Antibody substitutions against a Sel1 repeat family protein

The target is a Sel1 repeat family protein from Flavobacterium pectinovorum: MNTYKETRGILLMLYSEVELSEEKKLTFYNEYIYKIRKLAYSGNTDAQYDLAQHYEDIGFLGDPNPCFNNSKRFYWYLKAAKNNNGAAYNNLADLTERGDGCEMDLNKALDYYKKSMELGDALGKKNYKKMLRDLNKGGIYNAL

The starting antibody Fv, with heavy chain (HC) and light chain (LC) each numbered sequentially: VH: QVQLVESGPGRVKPSQTLSLTCTVSGDSRMSNYYQLNWIRQPAGKELEWIGRISGLEVPLYNPSLKSRVTISVDRSKNEFSLTLNSVTAADTAVYFCGREGYGGSLGYWGQGTLVTVSS VL: AIQMTQSPSTLSASVGDRVTITCRASQDVYKRLAWYQQKPGKAPKLLIYDASKLQSGVPTRFSGSGSGTEFTLTISSLQPDDFASYYCQQSRLLTTFGRGTKVEIK

Structure prediction before any mutation:
């Protein structure tokens, strides 16, 4: 099994190689994802996050992602978050706040943003503070 | 509603280093795959692409500027930086950051910041 | 490096005219071609991506066509708001902008 660093090197090469055809980029991307999947199933946190990103609405070429899968991105963000990935908690929180791939749950979303902030994620901190302000203005939850 | 804001000093002396920051707001999630570009435009002249960086922190540069330019990202601050060394009056321009949308197009632009190189 | 040759550099037109702007690439860029509108003191605004796809919120009088090395932006009936500069951009190999076309009132 390749290390995460070796596997990520395939993806980094795609973005540094200016002469590759789009067909060749897709071939290397499929190799990258095949190896990422193995690492994610074996518990590698960074690979779990990257696999969640593979299922996002934006694909690796910047176009709408033909592999978009709402349930799978939620699943792999949850896996990475439980392994203390702060960015995964932020993304999990946003999906939970919107009800994307799960039932909408604002209390759970706020808790996920807080966990993201506590793990040092700058976006999670910003989103946690924003959500607290929004909830206090609306009176939707018992603030304080 | 993604917004981009350039910030940095408006004036830089010749031979010094120009440093700019692009702050991205309105994104609720991070992506490995979007790319942030730096573009400049001297007064009354053409748009010139400086370079870009992905969420994977891999930069690509305009070959004409590559020896002087560095583009980086600080993921903990959600900030993108441009550094241009050894500036001259020819580097006076409005500097934009732009985020890629579909097909390598730049769907989101900052409003730009003027940098004047003068003694 | 892929060079973009944009023509004309300046175009005088009246409201209601059909306006056509051309970009030629020095190499095949497939459909990796975008068009922008820029007004003085403003950032460029994306009009067309992937050679022919209209960006959300852009009026349907704007259209793009072409692939490979030759591309056209068309404004079917010029409006007062359309007097501006227009740029093409290739993104197949790094990124290169055309030199621009200024559309002026006749």
């Amino acid at each position: 099994m390749n290390t995460y660093k070796e596997t990520r090197g395939i993806l980094l090469m795609l973005y540094s190689e200016v002469e590759l055809s789009e067909e060749k980029k897709l071939t290397f991307y499929n190799e990258y994802i095949y190896k990422i999947r193995k690492l994610a199933y074996s518990g590698n946190t960074d690979a779990q996050y990257d696999l969640a990103q593979h299922y996002e609405d934006i694909g690796f070429l910047g176009d709408p992602n033909p592999c978009f899968n709402n349930s799978k991105r939620f699943y792999w963000y949850l896996k990475a978050a439980k392994n203390n990935n702060g960015a995964a908690y932020n993304n999990l929180a946003d999906l939970t706040e919107r009800g994307d791939g799960c039932e909408m749950d604002l209390n759970k979303a706020l808790d996920y943003y807080k966990k993201s902030m506590e793990l040092g994620d700058a976006l999670g901190k910003k989103n946690y503070k924003k959500m607290l302000r929004d909830l206090n203005k609306g009176g939707i939850y018992n603030a304080l | 509603q993604v917004q981009l804001v350039e910030s940095g000093p408006g004036r830089v002396k010749p031979s010094q280093t120009l440093s700019l920051t692009c702050t991205v707001s309105g994104d609720s999630r991070m992506s490995n795959y979007y790319q942030l570009n730096w573009i400049r435009q001297p007064a009354g002249k053409e748009l010139e692409w400086i370079g870009r960086i992905s969420g994977l922190e891999v930069p690509l540069y305009n070959p004409s500027l590559k020896s002087r330019v560095t583009i980086s990202v600080d993921r903990s601050k959600n900030e993108f930086s441009l550094t241009l060394n050894s500036v001259t009056a020819a580097d006076t321009a409005v500097y934009f950051c732009g985020r890629e949308g579909y097909g390598g197009s730049l769907g989101y632009w900052g409003q730009g910041t003027l940098v004047t190189v003068s003694s | 490096a892929i060079q973009m040759t944009q023509s004309p550099s300046t175009l005088s037109a009246s409201v209601g005219d059909r306006v056509t702007i051309t970009c030629r690439a020095s190499q095949d860029v497939y459909k990796r071609l975008a068009w922008y509108q820029q007004k003085p003191g403003k950032a460029p605004k994306l009009l067309i991506y992937d050679a022919s796809k209209l960006q959300s919120g852009v009026p349907t009088r704007f259209s793009g066509s072409g692939s490979g090395t030759e591309f056209t932006l068309t404004i079917s009936s010029l409006q007062p708001d359309d007097f501006a500069s227009y740029y093409c951009q290739q993104s197949r190999l790094l990124t290169t902008f055309g030199r621009g076309t200024k559309v002026e009132i006749k």

Every structure and binding effect described here is a computed prediction, not a measurement.

1. HC Ser31 only grazes target Gln53. What happens when HC Ser31Asp puts a negative charge there? Result: The substitution is predicted to destabilize the complex, so the starting design remains the incumbent. The aspartate hydrogen-bonds to Gln53 but sits close to target Glu56, and HC Ser28 loses its hydrogen bonds to target Asp94 and Arg98. Repulsion and a disturbed loop probably outweigh the new bond.

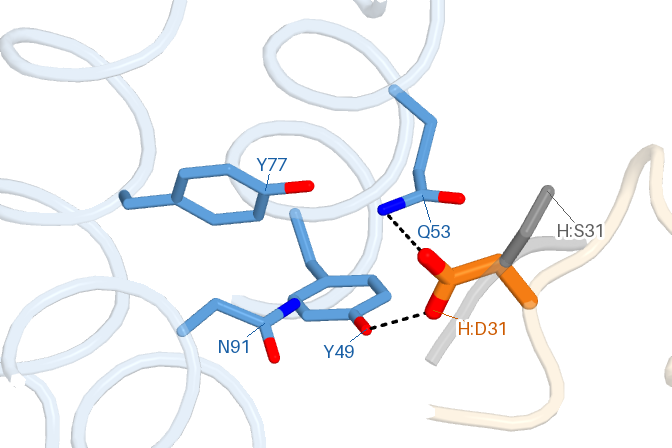
HC Ser31Asp near target Tyr49, Gln53, Tyr77 and Asn91, with the old side chain gray, the new one orange and target residues blue. The close-ups each come from a single predicted structure, whose polar contacts are dashed; only those that persist from model to model count as bonds in the text.

2. HC Tyr33 lies against target Leu11, Gln53, Gly59 and Phe60 and hydrogen-bonds to target Tyr29. How does HC Tyr33Glu fare? Result: A less stable complex is predicted, and the tyrosine stays. Glutamate hydrogen-bonds to target Tyr15 and touches Ile58, Gly59 and Phe60, but gives up Leu11, Tyr29 and Gln53. A flexible, charged chain is probably a poor replacement for a flat ring in this partly hydrophobic site.

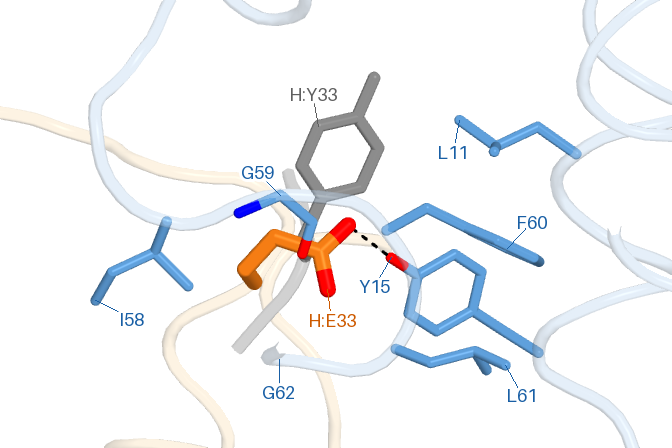
HC Tyr33Glu among target Leu11, Tyr15, Ile58, Gly59 and Phe60.

3. HC Arg29 forms salt bridges with target Glu56 and Asp94 and touches Asn91 and Leu95, though target Arg73 and Arg98 are also close. What does HC Arg29Asn do? Result: It is predicted to destabilize the complex greatly, and is dropped. Asparagine hydrogen-bonds to Asn91, but the salt bridges vanish. Reaching the target's acidic groups seems to matter more than escaping its arginines.

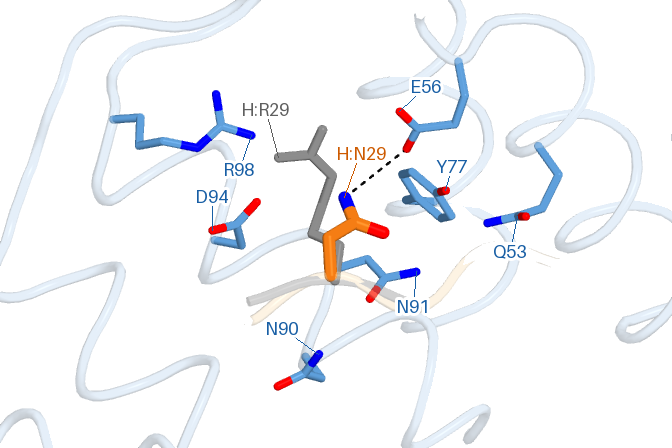
HC Arg29Asn with target Glu56, Asn91, Asp94 and Arg98.

4. HC Leu60, in CDR-H2, rests against target Ser16 and Val18. What comes of a much larger side chain, HC Leu60Trp? Result: Predicted stability falls, leaving the incumbent in place. Tryptophan hydrogen-bonds to the backbone of target Tyr15 and touches Tyr15 and Ser16, but loses Val18. The bulky double ring may be unable to make that bond while staying against the valine.

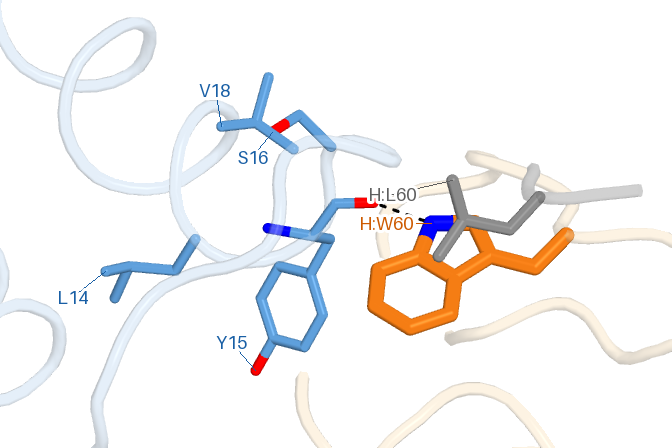
HC Leu60Trp beside target Tyr15, Ser16 and Val18.

5. Starting again from the leucine against target Ser16 and Val18, what about HC Leu60His? Result: This substitution is predicted to stabilize the complex, and the design becomes the incumbent. Histidine also hydrogen-bonds to the target Tyr15 backbone, yet keeps the Val18 contact. The smaller ring plausibly adds a polar anchor without sacrificing packing, although HC Ser28 and HC Tyr33 each lose a hydrogen bond elsewhere.

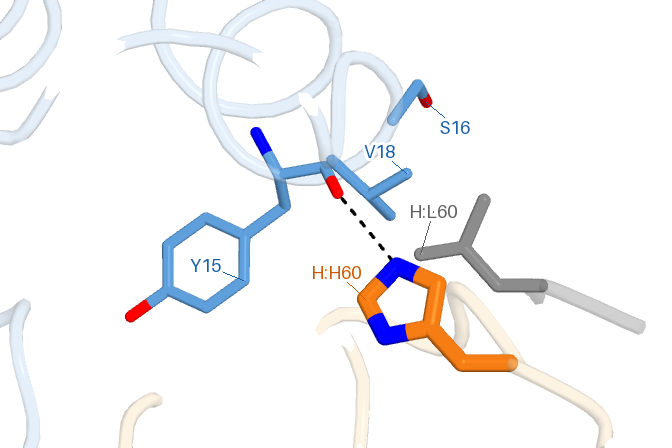
HC Leu60His beside target Tyr15, Ser16 and Val18.

6. HC Tyr34 leans on target Ile58, and HC Leu56 on target Leu11 and Tyr15. What follows when HC Tyr34Glu and HC Leu56Val arrive together? Result: The pair is predicted to stabilize the complex, and both enter the incumbent. The pose shifts: the glutamate only brushes Ile58, the valine contacts target Leu11, Leu12 and Tyr15, and HC Asp27 takes over from HC Ser28 in contacts with target Asn90 and Asp94. Smaller side chains may let the binder settle better against the target's first helix, but neither substitution can be credited alone.

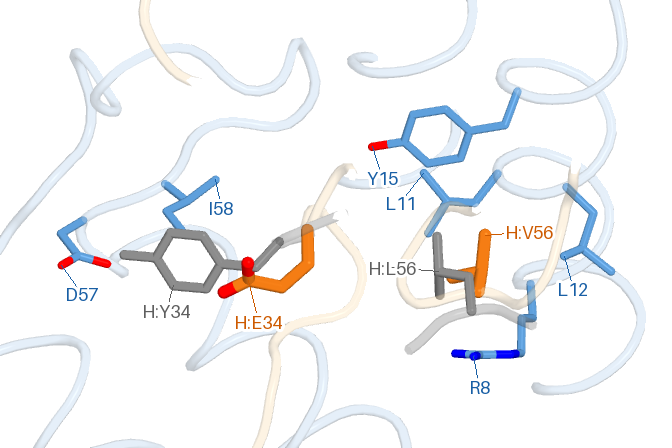
HC Tyr34Glu and HC Leu56Val with target Leu11, Leu12, Tyr15 and Ile58.

7. HC Ser31 now sits against target Gln53, while HC Glu34 is at the margin of target Ile58. How do HC Ser31Ala and HC Glu34Gly fare together? Result: The prediction is a large destabilization, and neither is kept. Both new residues make only faint contact with those same partners, and HC Asp27 lets go of target Asn90 and Asp94. The small local changes hardly explain so large a drop. Glycine may loosen CDR-H1, but the two effects cannot be separated.

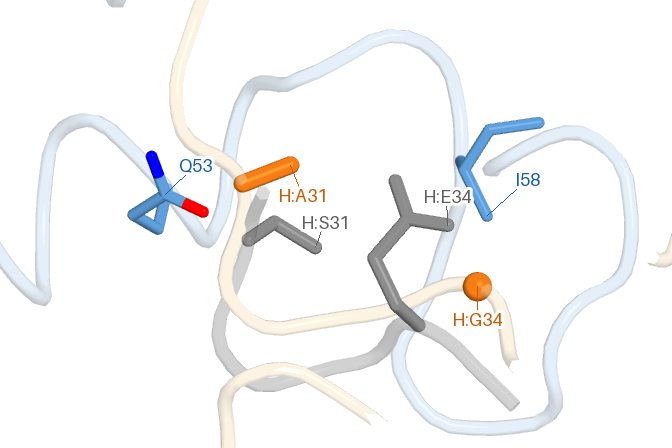
HC Ser31Ala and HC Glu34Gly near target Gln53 and Ile58.

8. HC Ser31 still touches target Gln53, and the backbone of HC Gly103, in CDR-H3, hydrogen-bonds to target Asp63. What is the effect of HC Ser31Thr with HC Gly103Val? Result: Predicted stability is about unchanged, so the incumbent stands. Threonine keeps the Gln53 contact. Valine trades the Asp63 bond for packing against target Leu61, while HC Tyr102 gains a backbone hydrogen bond with target Gly62. Gains and losses may simply cancel.

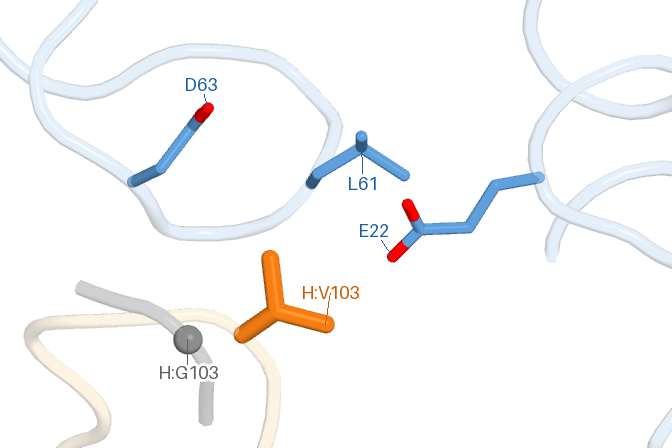
HC Gly103Val with target Glu22, Leu61 and Asp63.

9. HC Ser28 hydrogen-bonds to target Asp94. What does another polar residue, HC Ser28Asn, do there? Result: It is predicted to leave the complex about as stable as before, and is not adopted. Asparagine loses the bond and merely skims nearby target residues, including Asn90, Asn91 and Asp94. This suggests that the serine's bond contributes little in the present pose.

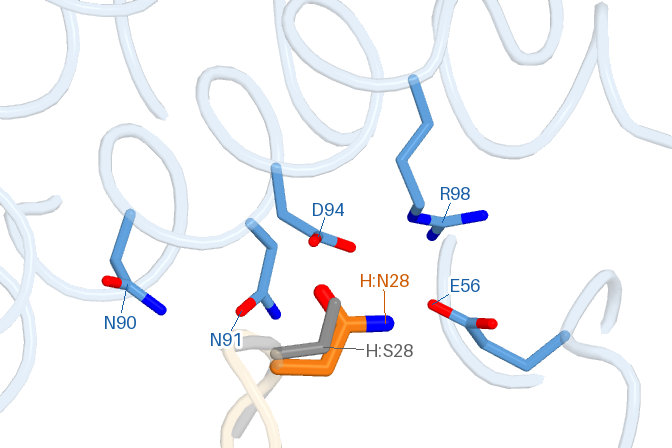
HC Ser28Asn near target Glu56, Asn90, Asn91, Asp94 and Arg98.

10. HC Tyr33 now contacts target Leu11, Gln53, Ile58, Gly59 and Phe60 and again hydrogen-bonds to Tyr29. How does a positive charge, HC Tyr33Lys, compare? Result: Lysine is predicted to destabilize the complex, and the incumbent holds. It hydrogen-bonds to the backbones of Gln53 and Ile58 and still touches Gly59 and Phe60, but leaves Leu11 and Tyr29. With either charge faring worse here, the missing ring is the likely common cause.

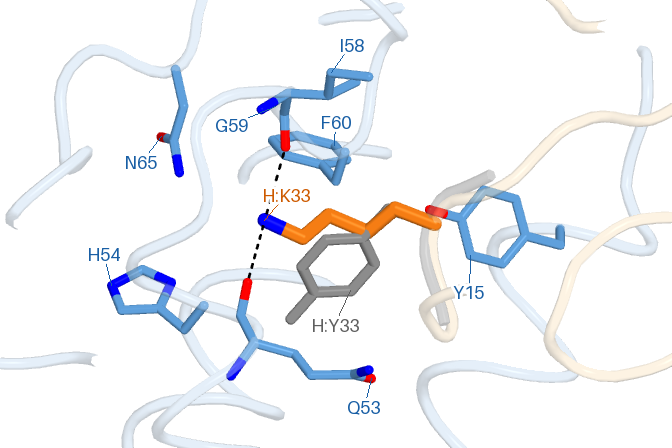
HC Tyr33Lys among target Gln53, Ile58, Gly59 and Phe60.

11. HC Tyr33 occupies that same site, while LC Arg32 currently has no lasting contact with the target. What happens with HC Tyr33Thr and LC Arg32Glu together? Result: A sharp loss of stability is predicted, and both are discarded. The pose shifts, the threonine holds no persistent contact, and the glutamate just grazes target Tyr4. HC Asn32 also stops packing against target Leu11 and Gln53. Losing the ring is a plausible cause, given rounds 2 and 10, but the LC charge reversal may contribute.

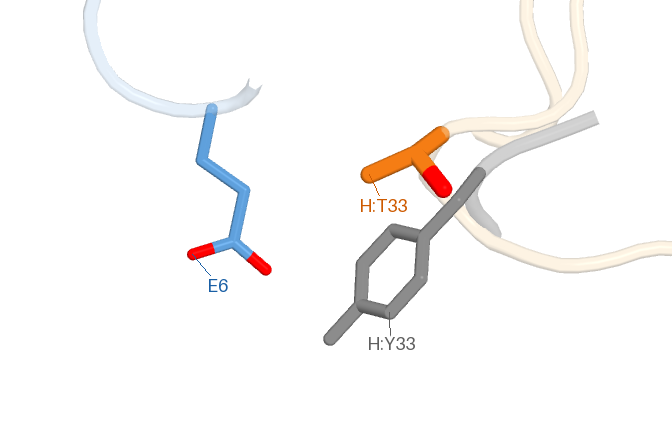
HC Tyr33Thr with target Glu6, the old binder laid onto the new pose.

12. Back at HC Ser28 and its hydrogen bond to target Asp94, what does the hydrophobic HC Ser28Leu bring? Result: No appreciable change in stability is predicted, so serine stays. Leucine replaces the bond with packing against target Asn91 and Asp94. Since serine, asparagine and leucine perform alike, this position appears tolerant.

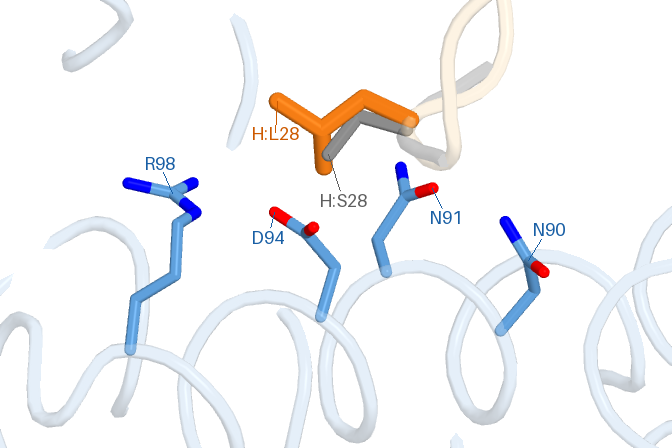
HC Ser28Leu near target Asn90, Asn91, Asp94 and Arg98.

13. In the current pose, HC Arg29 forms a salt bridge with target Asp121, touches Ala87 and hydrogen-bonds through its backbone to Asn91. What is the outcome of HC Arg29Ile? Result: The complex is predicted to be strongly destabilized, and arginine is retained. Isoleucine rests against target Asn91 and Asp94 but cannot form a salt bridge. Polar and hydrophobic replacements have both cost heavily, in different poses, which points to a need for arginine's reach and charge.

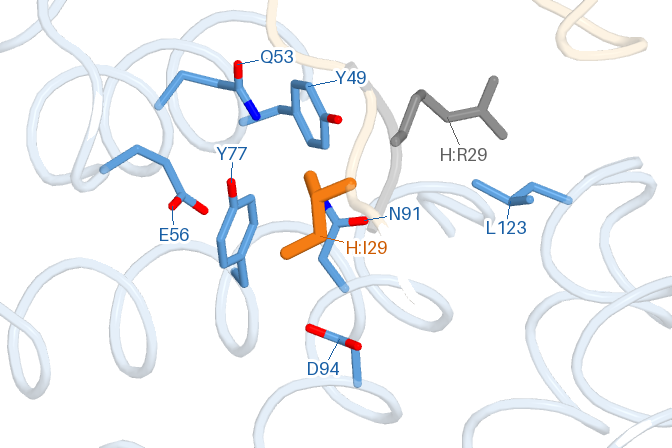
HC Arg29Ile with target Glu56, Asn91, Asp94 and Leu123.

14. HC Asp27 forms a salt bridge with target Lys130 and backbone hydrogen bonds to Asn90 and Asn127, and lies near target Asp94 and Glu97. What does reversing its charge with HC Asp27Arg do? Result: The reversal is predicted to stabilize the complex, and joins the incumbent. Arginine makes no steady contact with the target, so no bond of its own explains the gain, though HC Gln35 now touches target Tyr15. Relief of repulsion from Asp94 and Glu97 may be worth more than the lost bonds.

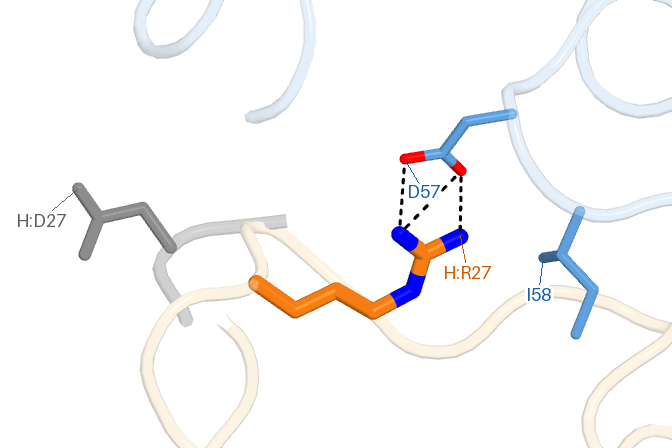
HC Asp27Arg with target Asp57 and Ile58, the old binder laid onto the new pose.

15. HC Tyr33 now hydrogen-bonds to target Tyr29 and lies against Gln53, Gly59 and Phe60. Where does HC Tyr33His leave the design? Result: Predicted stability is roughly level, and the incumbent keeps its tyrosine. Histidine contacts target Leu11, Gln53, Gly59 and Phe60 and hydrogen-bonds to Tyr15 instead of Tyr29. This supports the idea that the site wants a flat ring with a polar group, whichever target tyrosine it bonds to.

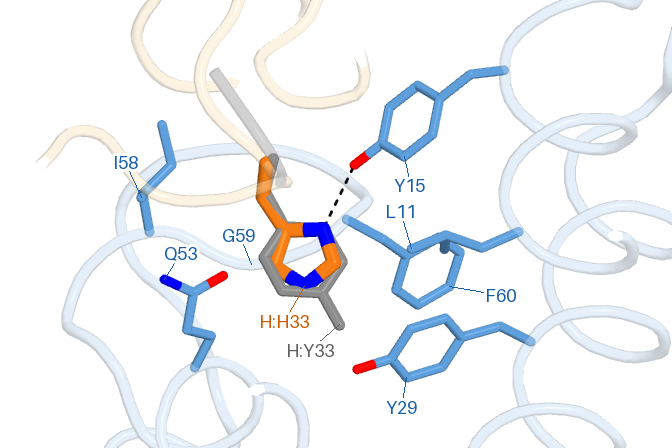
HC Tyr33His among target Leu11, Tyr15, Tyr29, Gln53, Gly59 and Phe60.

16. LC Leu93, in CDR-L3, rests against target Val18. What happens when LC Leu93Gly removes its side chain? Result: The substitution is predicted to be about neutral, and is not carried forward. Glycine scarcely reaches Val18, but LC Arg92 gains a salt bridge with target Glu19. Either the leucine contributes little or the new bridge compensates.

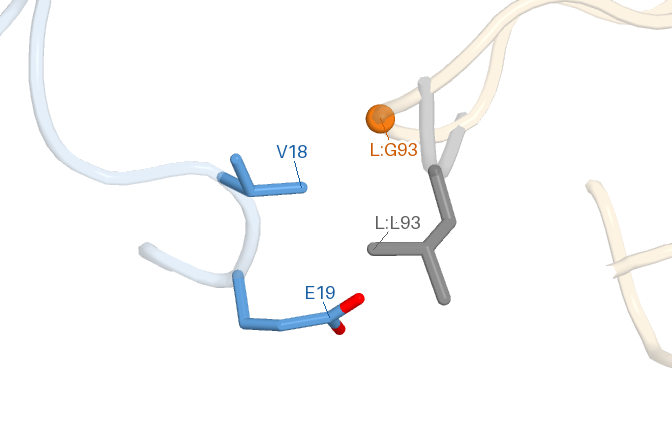
LC Leu93Gly beside target Val18 and Glu19.

17. HC Gln35 touches target Tyr15. How does an aromatic partner, HC Gln35Tyr, fare? Result: It is predicted to destabilize the complex, so glutamine stays. The tyrosine still touches Tyr15, but HC His60 loses contact with target Ser16 and HC Arg75 its hydrogen bond to target Gln53. Nearby, LC Arg32 gains a salt bridge with target Asp63, which also comes close to LC Asp50. These mixed changes give no clear explanation, though the larger ring may nudge the binder out of position.

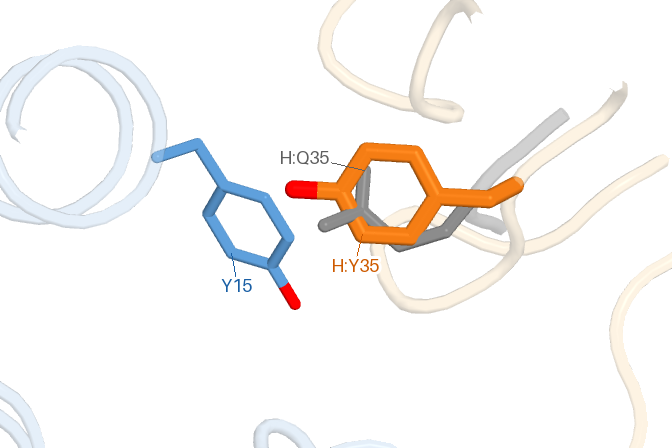
HC Gln35Tyr against target Tyr15.

The best design is the incumbent from round 14, carrying HC Asp27Arg, Tyr34Glu, Leu56Val and Leu60His. It is predicted to form a far more stable complex than the starting design, with a confidently modelled interface: VH: QVQLVESGPGRVKPSQTLSLTCTVSGRSRMSNYEQLNWIRQPAGKELEWIGRISGVEVPHYNPSLKSRVTISVDRSKNEFSLTLNSVTAADTAVYFCGREGYGGSLGYWGQGTLVTVSS VL: AIQMTQSPSTLSASVGDRVTITCRASQDVYKRLAWYQQKPGKAPKLLIYDASKLQSGVPTRFSGSGSGTEFTLTISSLQPDDFASYYCQQSRLLTTFGRGTKVEIK

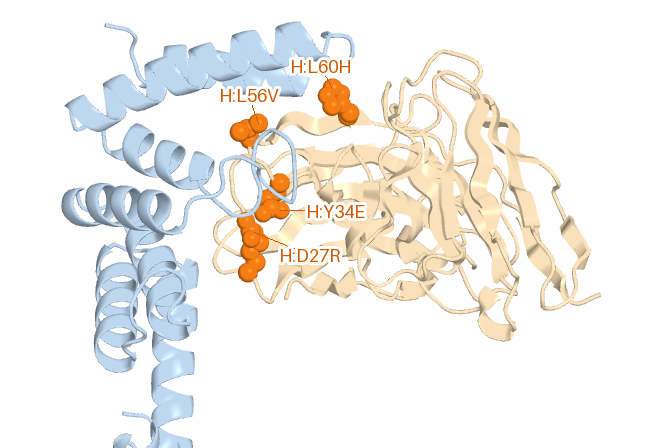
The whole final complex, with the target pale blue, the binder pale orange and the side chains that differ from the start as orange spheres.

What does this target want from a binder? The predictions favor an interface carried mainly by CDR-H1 and CDR-H2. They favor a long, positive side chain at HC 29, where arginine pairs with target Asp121, and a ring with a polar group, tyrosine or histidine, at HC 33 against target Gln53, Gly59 and Phe60. At HC 60 they prefer a compact ring that bonds to the target Tyr15 backbone while touching Val18. Valine at HC 56 suits the hydrophobic surface of target Leu11, Leu12 and Tyr15, although its predicted benefit appears only together with glutamate at HC 34.

In the final model, HC Asn32 also hydrogen-bonds to target Arg8 and Asp50, and HC Arg99 and HC Tyr108 engage target Asp63, though none of these binder positions is varied. HC 28 and LC 93 appear tolerant. The predictions argue against aspartate at HC 27 or HC 31 near the target's acidic residues, short uncharged residues at HC 29, flexible charged chains at HC 33, and bulky rings such as tyrosine at HC 35 or tryptophan at HC 60.